Nanobody mutations at the surface of ribosomal protein uL24

The target is large ribosomal subunit protein uL24: MPVTKGDTVRVMRGEDKGKEGKVLRVFTKTGRVTVEGVNIVKRHRKARRAEEQSAIIEMPAPIHHSNVMLLDPKSGAPTRTRRRIDADGTKERISAKSGDAIPRNR

The starting binder is a nanobody (VHH): DVQLVESGGGLVQAGGSLRLSCAASGFLKDVLIMYWGRQAPGKGREWVSGIYVDGDFPAYASSVKGRFTISRDNAKNTLYLQMNNLKPEDTALYYCAKLVDRGEYFTDYWGQGTQVTVSS

Computed backbone of the complex, before any changes:
Amino acid sequence: MPVTKGDTVRVMRGEDKGKEGKVLRVFTKTGRVTVEGVNIVKRHRKARRAEEQSAIIEMPAPIHHSNVMLLDPKSGAPTRTRRRIDADGTKERISAKSGDAIPRNR
Amino acid sequence: DVQLVESGGGLVQAGGSLRLSCAASGFLKDVLIMYWGRQAPGKGREWVSGIYVDGDFPAYASSVKGRFTISRDNAKNTLYLQMNNLKPEDTALYYCAKLVDRGEYFTDYWGQGTQVTVSS
């Protein structure tokens, strides 16, 4: 997964395009993530009882990680990343735009 | 086609605790979220707490955060709500629900509910 829990990402497509938020959960089996404030669950009630009112569930629905990008730490712009392995074996994500490491906020 | 059966409601004094259970029969195919909602007399339905089936992340409405805890037992297909420090305003019919991802839209299914009454 190119993103991890705690990363700040920007949504690149869809109804929430341009929103930024923190990654709340990664679903590695499906390649999906939930992002704070993004894709808040909307309920559509087929064959429901007519008198029932639905409330908005205050939870983001997952979106595929291809719909988000990490932000370049220097410019704040969406950026592709590459991997660097530091001398101590730590894996770092490097912004293609600036060459700076993208910090993890675990 | 999936039945949700709530239990554990009752009458309790303010400051007390209750644990609600929701037994789900059948498979949780395409279920994104299981959640608890409640409806007080004369009021609309209120979402209380939810948890992702795949990710196990709990979320809470602000009115219950810090007092209520949602959990799942995947082996028993059961959803729980531990309710502590209950207040009279928590009095409501509590219902369990599942939210199914249908692609372009979500559909929810709910049980009949279990009554919780908090006396002052």

The site consists mostly of target loops, with a few strand residues. At the start, binder I33, Y35, W47, Y52 and A59 cover the largely nonpolar target stretch from I57 to P60, and binder L32 meets target A61 and P62. In CDR3, binder D101 and D108 form salt bridges with target R32 and R43, respectively.

All structures and outcomes described here are computed, not measured. Numbering runs sequentially along each chain and follows no antibody scheme. Every mutation is in the binder and is made on the parent sequence, meaning the best design so far.

1. What happens when D54P in CDR2 is combined with Y105W and F106S in CDR3? The mutant is predicted to be deleterious. In the parent, D54 grazes target R25, Y105 rests on target H44 and K46, and F106 lies against target A61. The mutant cannot be placed reliably. Proline may constrain CDR2 and serine gives up an aromatic ring, but the separate effects are unknown.

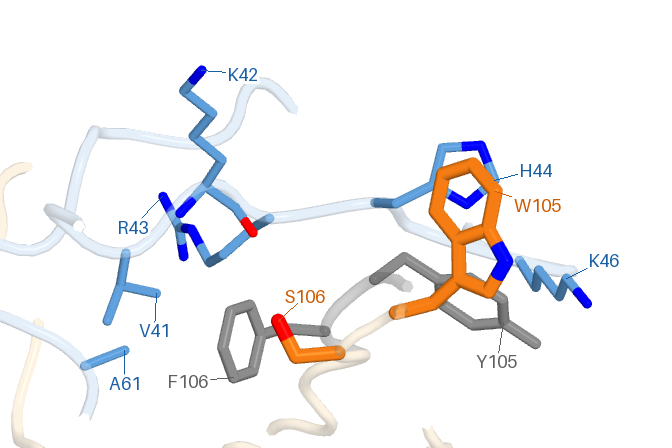
F106S and Y105W laid onto the parent's pose, with old side chains gray, new ones orange, and target residues including H44, K46 and A61 blue. These views use one predicted model apiece and draw its polar contacts as dashes; the text follows the consensus of the predictions, so the two can differ.

2. How does T107D in CDR3 affect the complex? It is predicted to be neutral, and the parent sequence is kept. The threonine only brushes target H44, and the aspartate finds no lasting partner, so little seems to be lost or gained. Binder R45 also comes near the like-charged target R43, with no evident net cost.

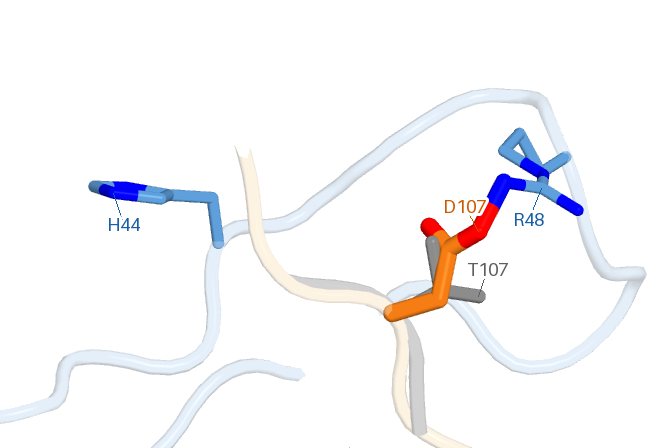
T107D with target H44 and R48.

3. What is the effect of D54I together with L99M and D108E in CDR3? These mutations are expected to reduce affinity. Parent L99 touches target V41, R43 and I57, D108 pairs with target R43, and D54 sits at the edge of target R25. No dependable pose emerges for the mutant. The longer CDR3 side chains may fit poorly around target R43, or the loss of the acid at position 54 may matter.

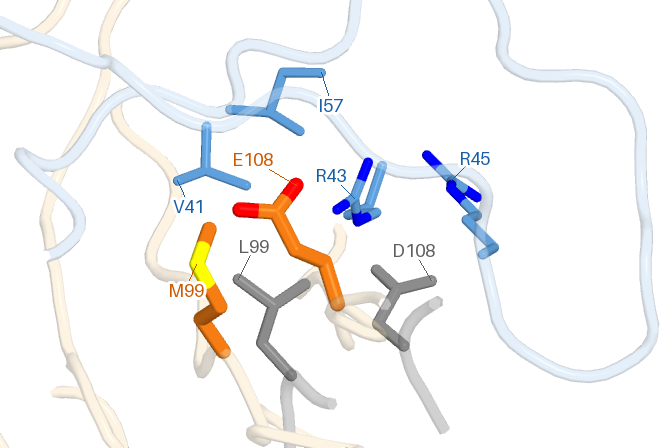
D108E and L99M with target V41, R43, R45 and I57.

4. What does D54F do on its own? It is predicted to destabilize the complex. The aspartate makes only glancing contact with target R25, yet with phenylalanine the binding mode becomes uncertain. So faint a contact does not explain the result, though an acid may suit this basic neighborhood better than a large nonpolar ring.

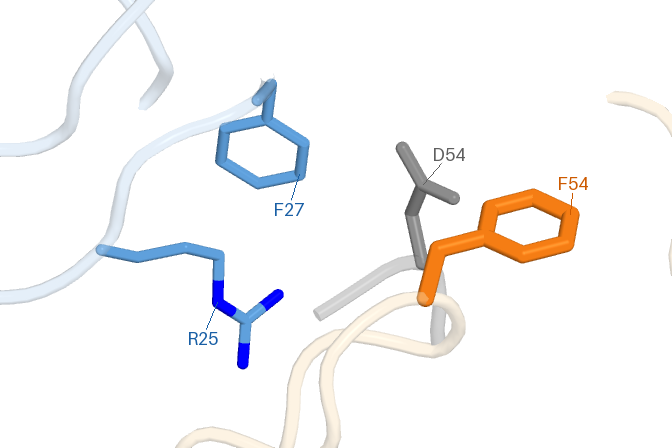
D54F with target R25 and F27.

5. How does the CDR2 pair Y52E and F57I fare? The prediction is that it is harmful. Parent Y52 lies across target T34, M59 and P60 and hydrogen bonds to the P60 backbone, while F57 touches target L24. The mutant has no trustworthy pose. Trading a well-packed ring for a charge is a plausible cause, although F57I may contribute.

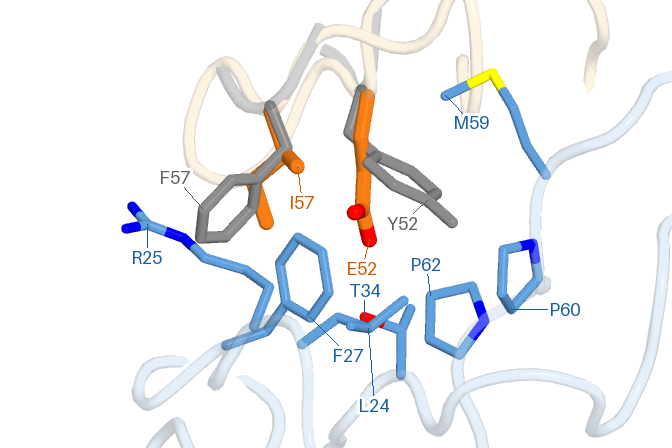
Y52E and F57I laid onto the parent's pose, with target L24, T34, M59 and P60.

6. What follows from D54E with F106Y? The pair is predicted to be beneficial, and this mutant becomes the parent sequence. Where D54 hardly reached target R25, E54 hydrogen bonds to it through its own backbone and leans on target F27. Y106 keeps the contact with target A61, while binder F57 leaves target L24. Glutamate's extra reach with the same charge may be what helps, but neither mutation is tested alone.

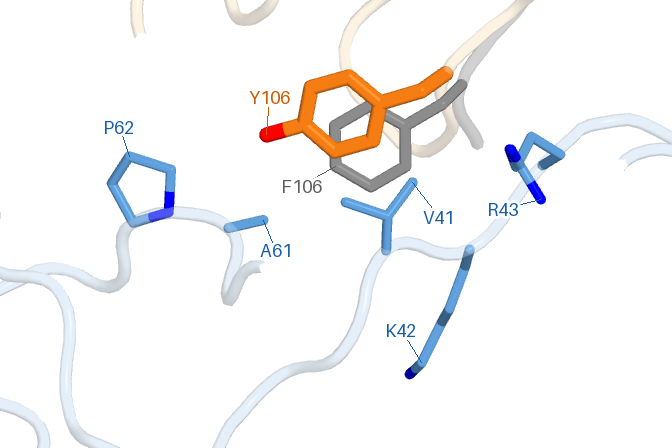
F106Y with target K42, R43, A61 and P62.

7. What does G55D in CDR2 do? It is expected to enhance affinity greatly, and it is carried forward. Glycine scarcely meets target R25, whereas aspartate forms a salt bridge with that strand residue and sits against target F27. The pose shifts as well: binder I33 and Y52 gain target P62, binder L32 exchanges target A61 for R32, and binder L99 loses target V41. The new charge pair probably anchors CDR2 and helps the nearby side chains settle.

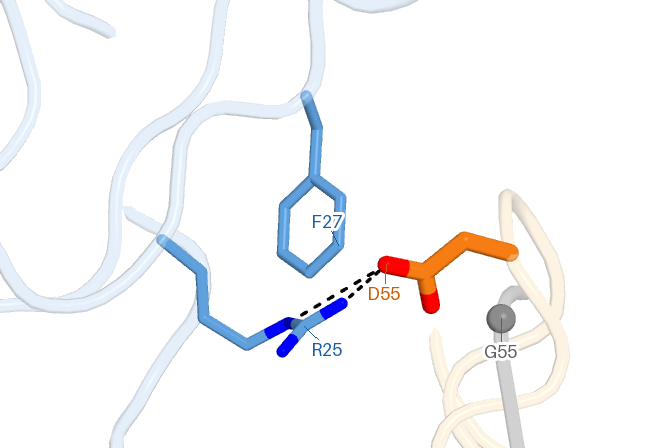
G55D with target R25 and F27.

8. How does the complex respond to F57R and D108L? Together they are predicted to be deleterious. R57 still lies against target R25, as the phenylalanine does in the parent, but brings like charges together. L108 touches target H44 and gives up the aspartate's hydrogen bond to target S54. Binder E54 also loses its bond to the backbone of target T30. Repulsion and lost hydrogen bonds could both play a part.

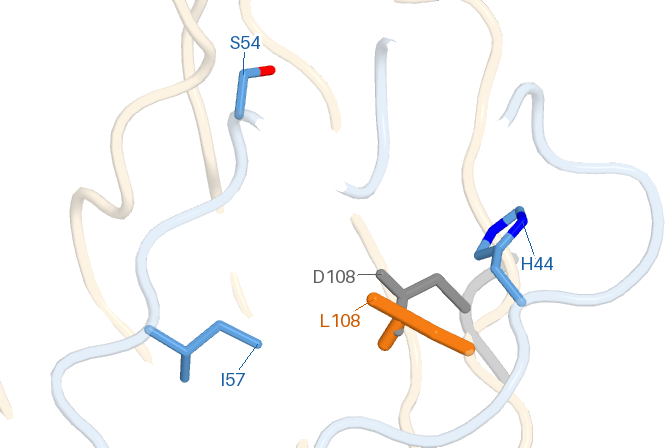
D108L with target H44, S54 and I57.

9. What is the consequence of E54V? The complex is predicted to be strongly destabilized. In the current parent, E54 nestles against target F27 and K29 and hydrogen bonds to the backbone of target T28, K29 and T30, as well as to the T30 side chain. The valine mutant cannot be positioned with confidence. Its short, nonpolar side chain cannot make such bonds, which suggests that this target loop favors a polar partner, in keeping with the proline, isoleucine and phenylalanine mutants.

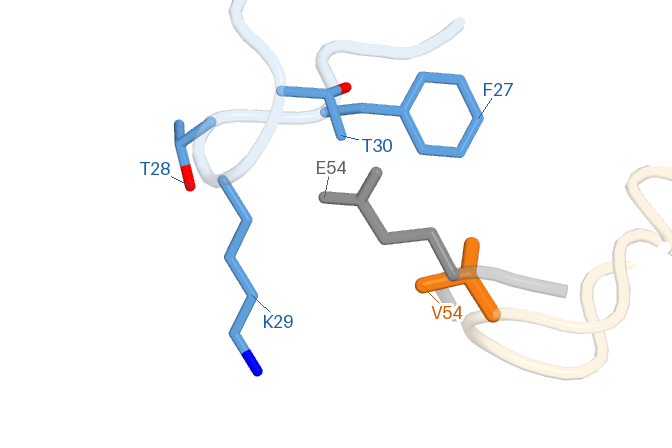
E54V with target F27, T28, K29 and T30.

10. What results from F57Y in CDR2 with E104D and Y105G in CDR3? The combination is predicted to be helpful and becomes the parent sequence. E104 has no steady partner, but D104 forms a salt bridge with target R43. Y105 only skims that arginine, and G105 makes no lasting contact. Y57 preserves the packing against target R25. Elsewhere, binder Y106 gains a backbone-to-backbone hydrogen bond with target R43 and contact with P62, and binder I33 reaches target I40. Glycine may let CDR3 bend closer to the target, though the credit belongs to the set.

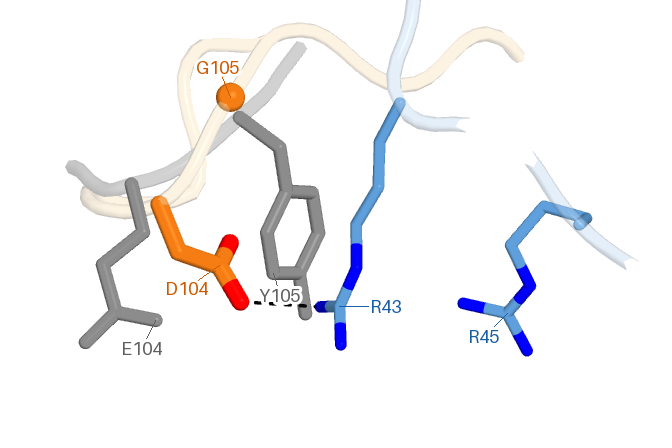
E104D and Y105G with target R43 and R45.

11. What happens with Y52E and Y57L? A large reduction in affinity is expected. Parent Y52 is now surrounded by target F27, T34, M59 and P62 and bonds to the P60 backbone, while Y57 rests on target R25. No reliable pose is found once both rings are gone. As in mutant 5, glutamate seems ill suited to this mostly nonpolar patch, but again position 57 changes with it.

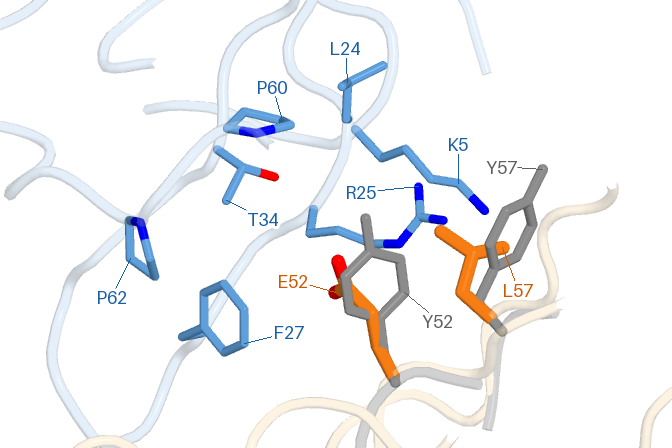
Y52E and Y57L with target R25, F27, T34, P60 and P62.

12. How do Y52W and D104S compare with the parent? They are predicted to be very harmful. Tryptophan remains aromatic but is bulkier and lacks the tyrosine hydroxyl, the likely donor to the backbone of target P60. Serine cannot keep the salt bridge between D104 and target R43. The mutant's placement is uncertain, and either change could be responsible.

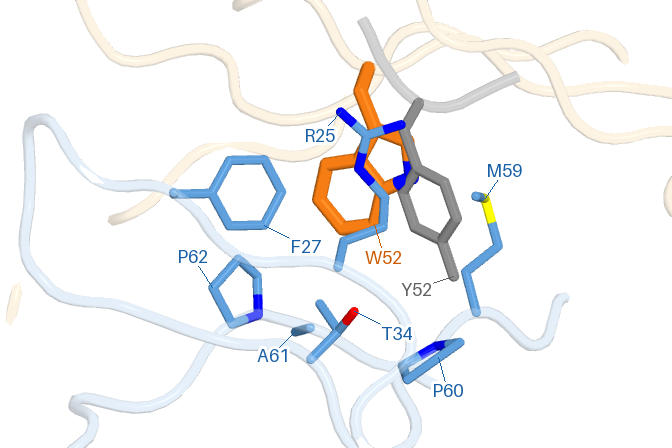
Y52W with target F27, T34, M59, P60 and P62.

13. What do I33P and Y35S in CDR1 do? This pair is predicted to be strongly deleterious. Parent I33 fits against target I40, M59 and P62, and Y35 covers target I57. The mutant yields no credible pose. Both mutations probably strip away hydrophobic packing, and proline may also distort the binder's backbone.

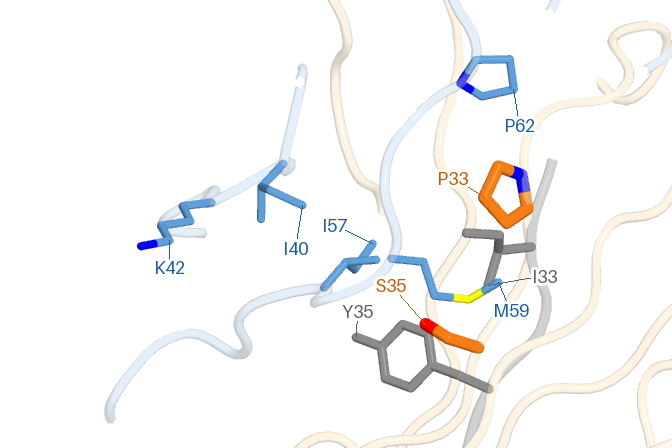
I33P and Y35S with target I40, I57, M59 and P62.

14. What is the outcome of I33A, Y35F and Y52A? They are predicted to destabilize the complex severely. In the parent, I33 and Y52 both press on target M59 and P62, and Y35 meets target I57. The mutant's contacts cannot be assigned reliably. Phenylalanine keeps a ring, so the alanines, which remove much nonpolar surface, are the likelier cause, though no mutation is isolated.

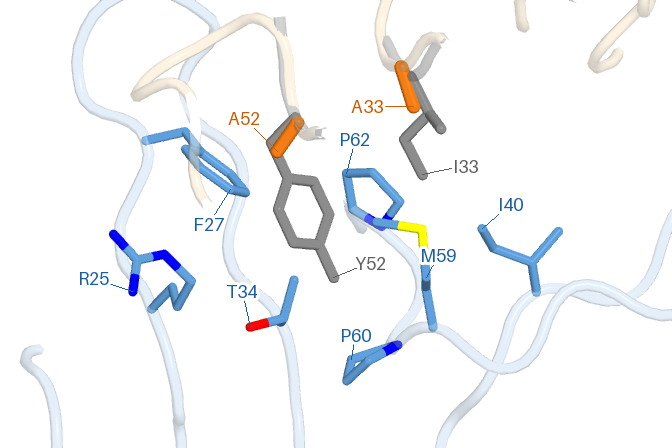
Y52A and I33A laid onto the parent's pose, with target F27, T34, I40, M59 and P62.

15. How does the binder fare with Y52D, D55E and D101E? Affinity is expected to fall sharply. The nanobody adopts a different pose, in which D52 forms a salt bridge with target K97 in place of the tyrosine's packing around target M59 and P62. E55 merely grazes target K97, and E101 has no steady partner, so the parent's salt bridges to target R25 and R32 are gone. Keeping the charges at positions 55 and 101 is apparently not enough to hold the pose when the Y52 ring is also lost.

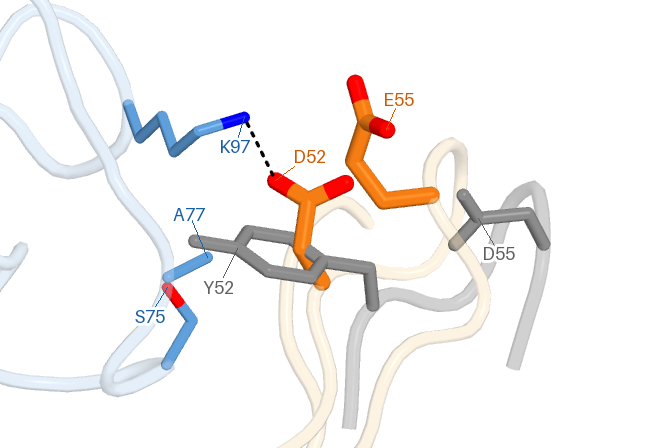
Y52D and D55E, with the parent laid onto the mutant's pose, beside target S75, A77 and K97.

16. What does I51F in CDR2 change? It is predicted to be harmful, and the parent sequence stands. Either side chain makes only marginal contact with target M59. The losses appear in CDR3, where D104 gives up its packing and salt bridge with target R43, and Y106 its backbone hydrogen bond to the same residue. The larger ring may act indirectly by disturbing how the binder's loops sit.

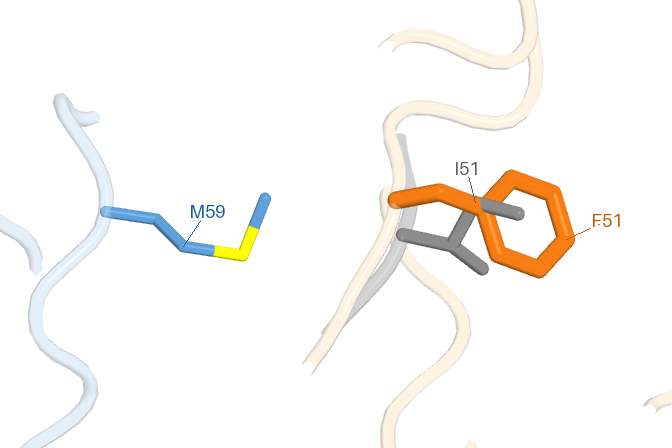
I51F with target M59.

The best design overall is mutant 10, which carries D54E, G55D, F57Y, E104D, Y105G and F106Y. It is predicted to bind far better than the start, with a confidently modelled interface.

Its sequence is: DVQLVESGGGLVQAGGSLRLSCAASGFLKDVLIMYWGRQAPGKGREWVSGIYVEDDYPAYASSVKGRFTISRDNAKNTLYLQMNNLKPEDTALYYCAKLVDRGDGYTDYWGQGTQVTVSS

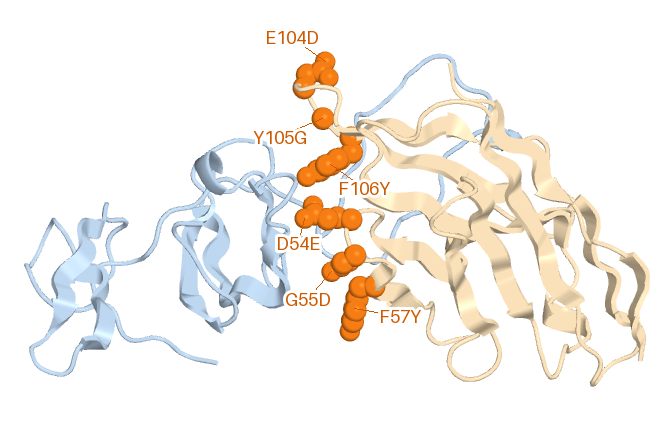
The whole final complex, with the target pale blue, the binder pale orange, and side chains that differ from the start as orange spheres.

For this target, the predictions favor a hydrophobic center bordered by acidic side chains. Binder L32, I33, Y35, W47, Y52, L99 and Y106 supply aliphatic and aromatic surface to cover target I40, I57, M59, A61 and P62. Tyrosine appears especially well matched at position 52, where it combines packing with a hydrogen bond to the target backbone. Every mutant that replaces it fares worse, although each also carries other mutations.

Around that center, the clearest evidence supports aspartate at binder position 55, facing target R25, and glutamate at 54, bonding to the target loop from T28 to T30. Binder D101, D104 and D108 pair with target R32, R43 and K42, respectively. An aromatic ring at binder position 57 and glycine at 105 belong to the favored design, though they are tested only in combinations.

The predictions argue against nonpolar residues at binder position 54 and phenylalanine at 51. With less certainty, they also disfavor a positive charge beside target R25, smaller side chains at binder positions 33 and 35, and an acid at 52. Negative charge seems to help where it meets a specific partner while leaving the hydrophobic center intact.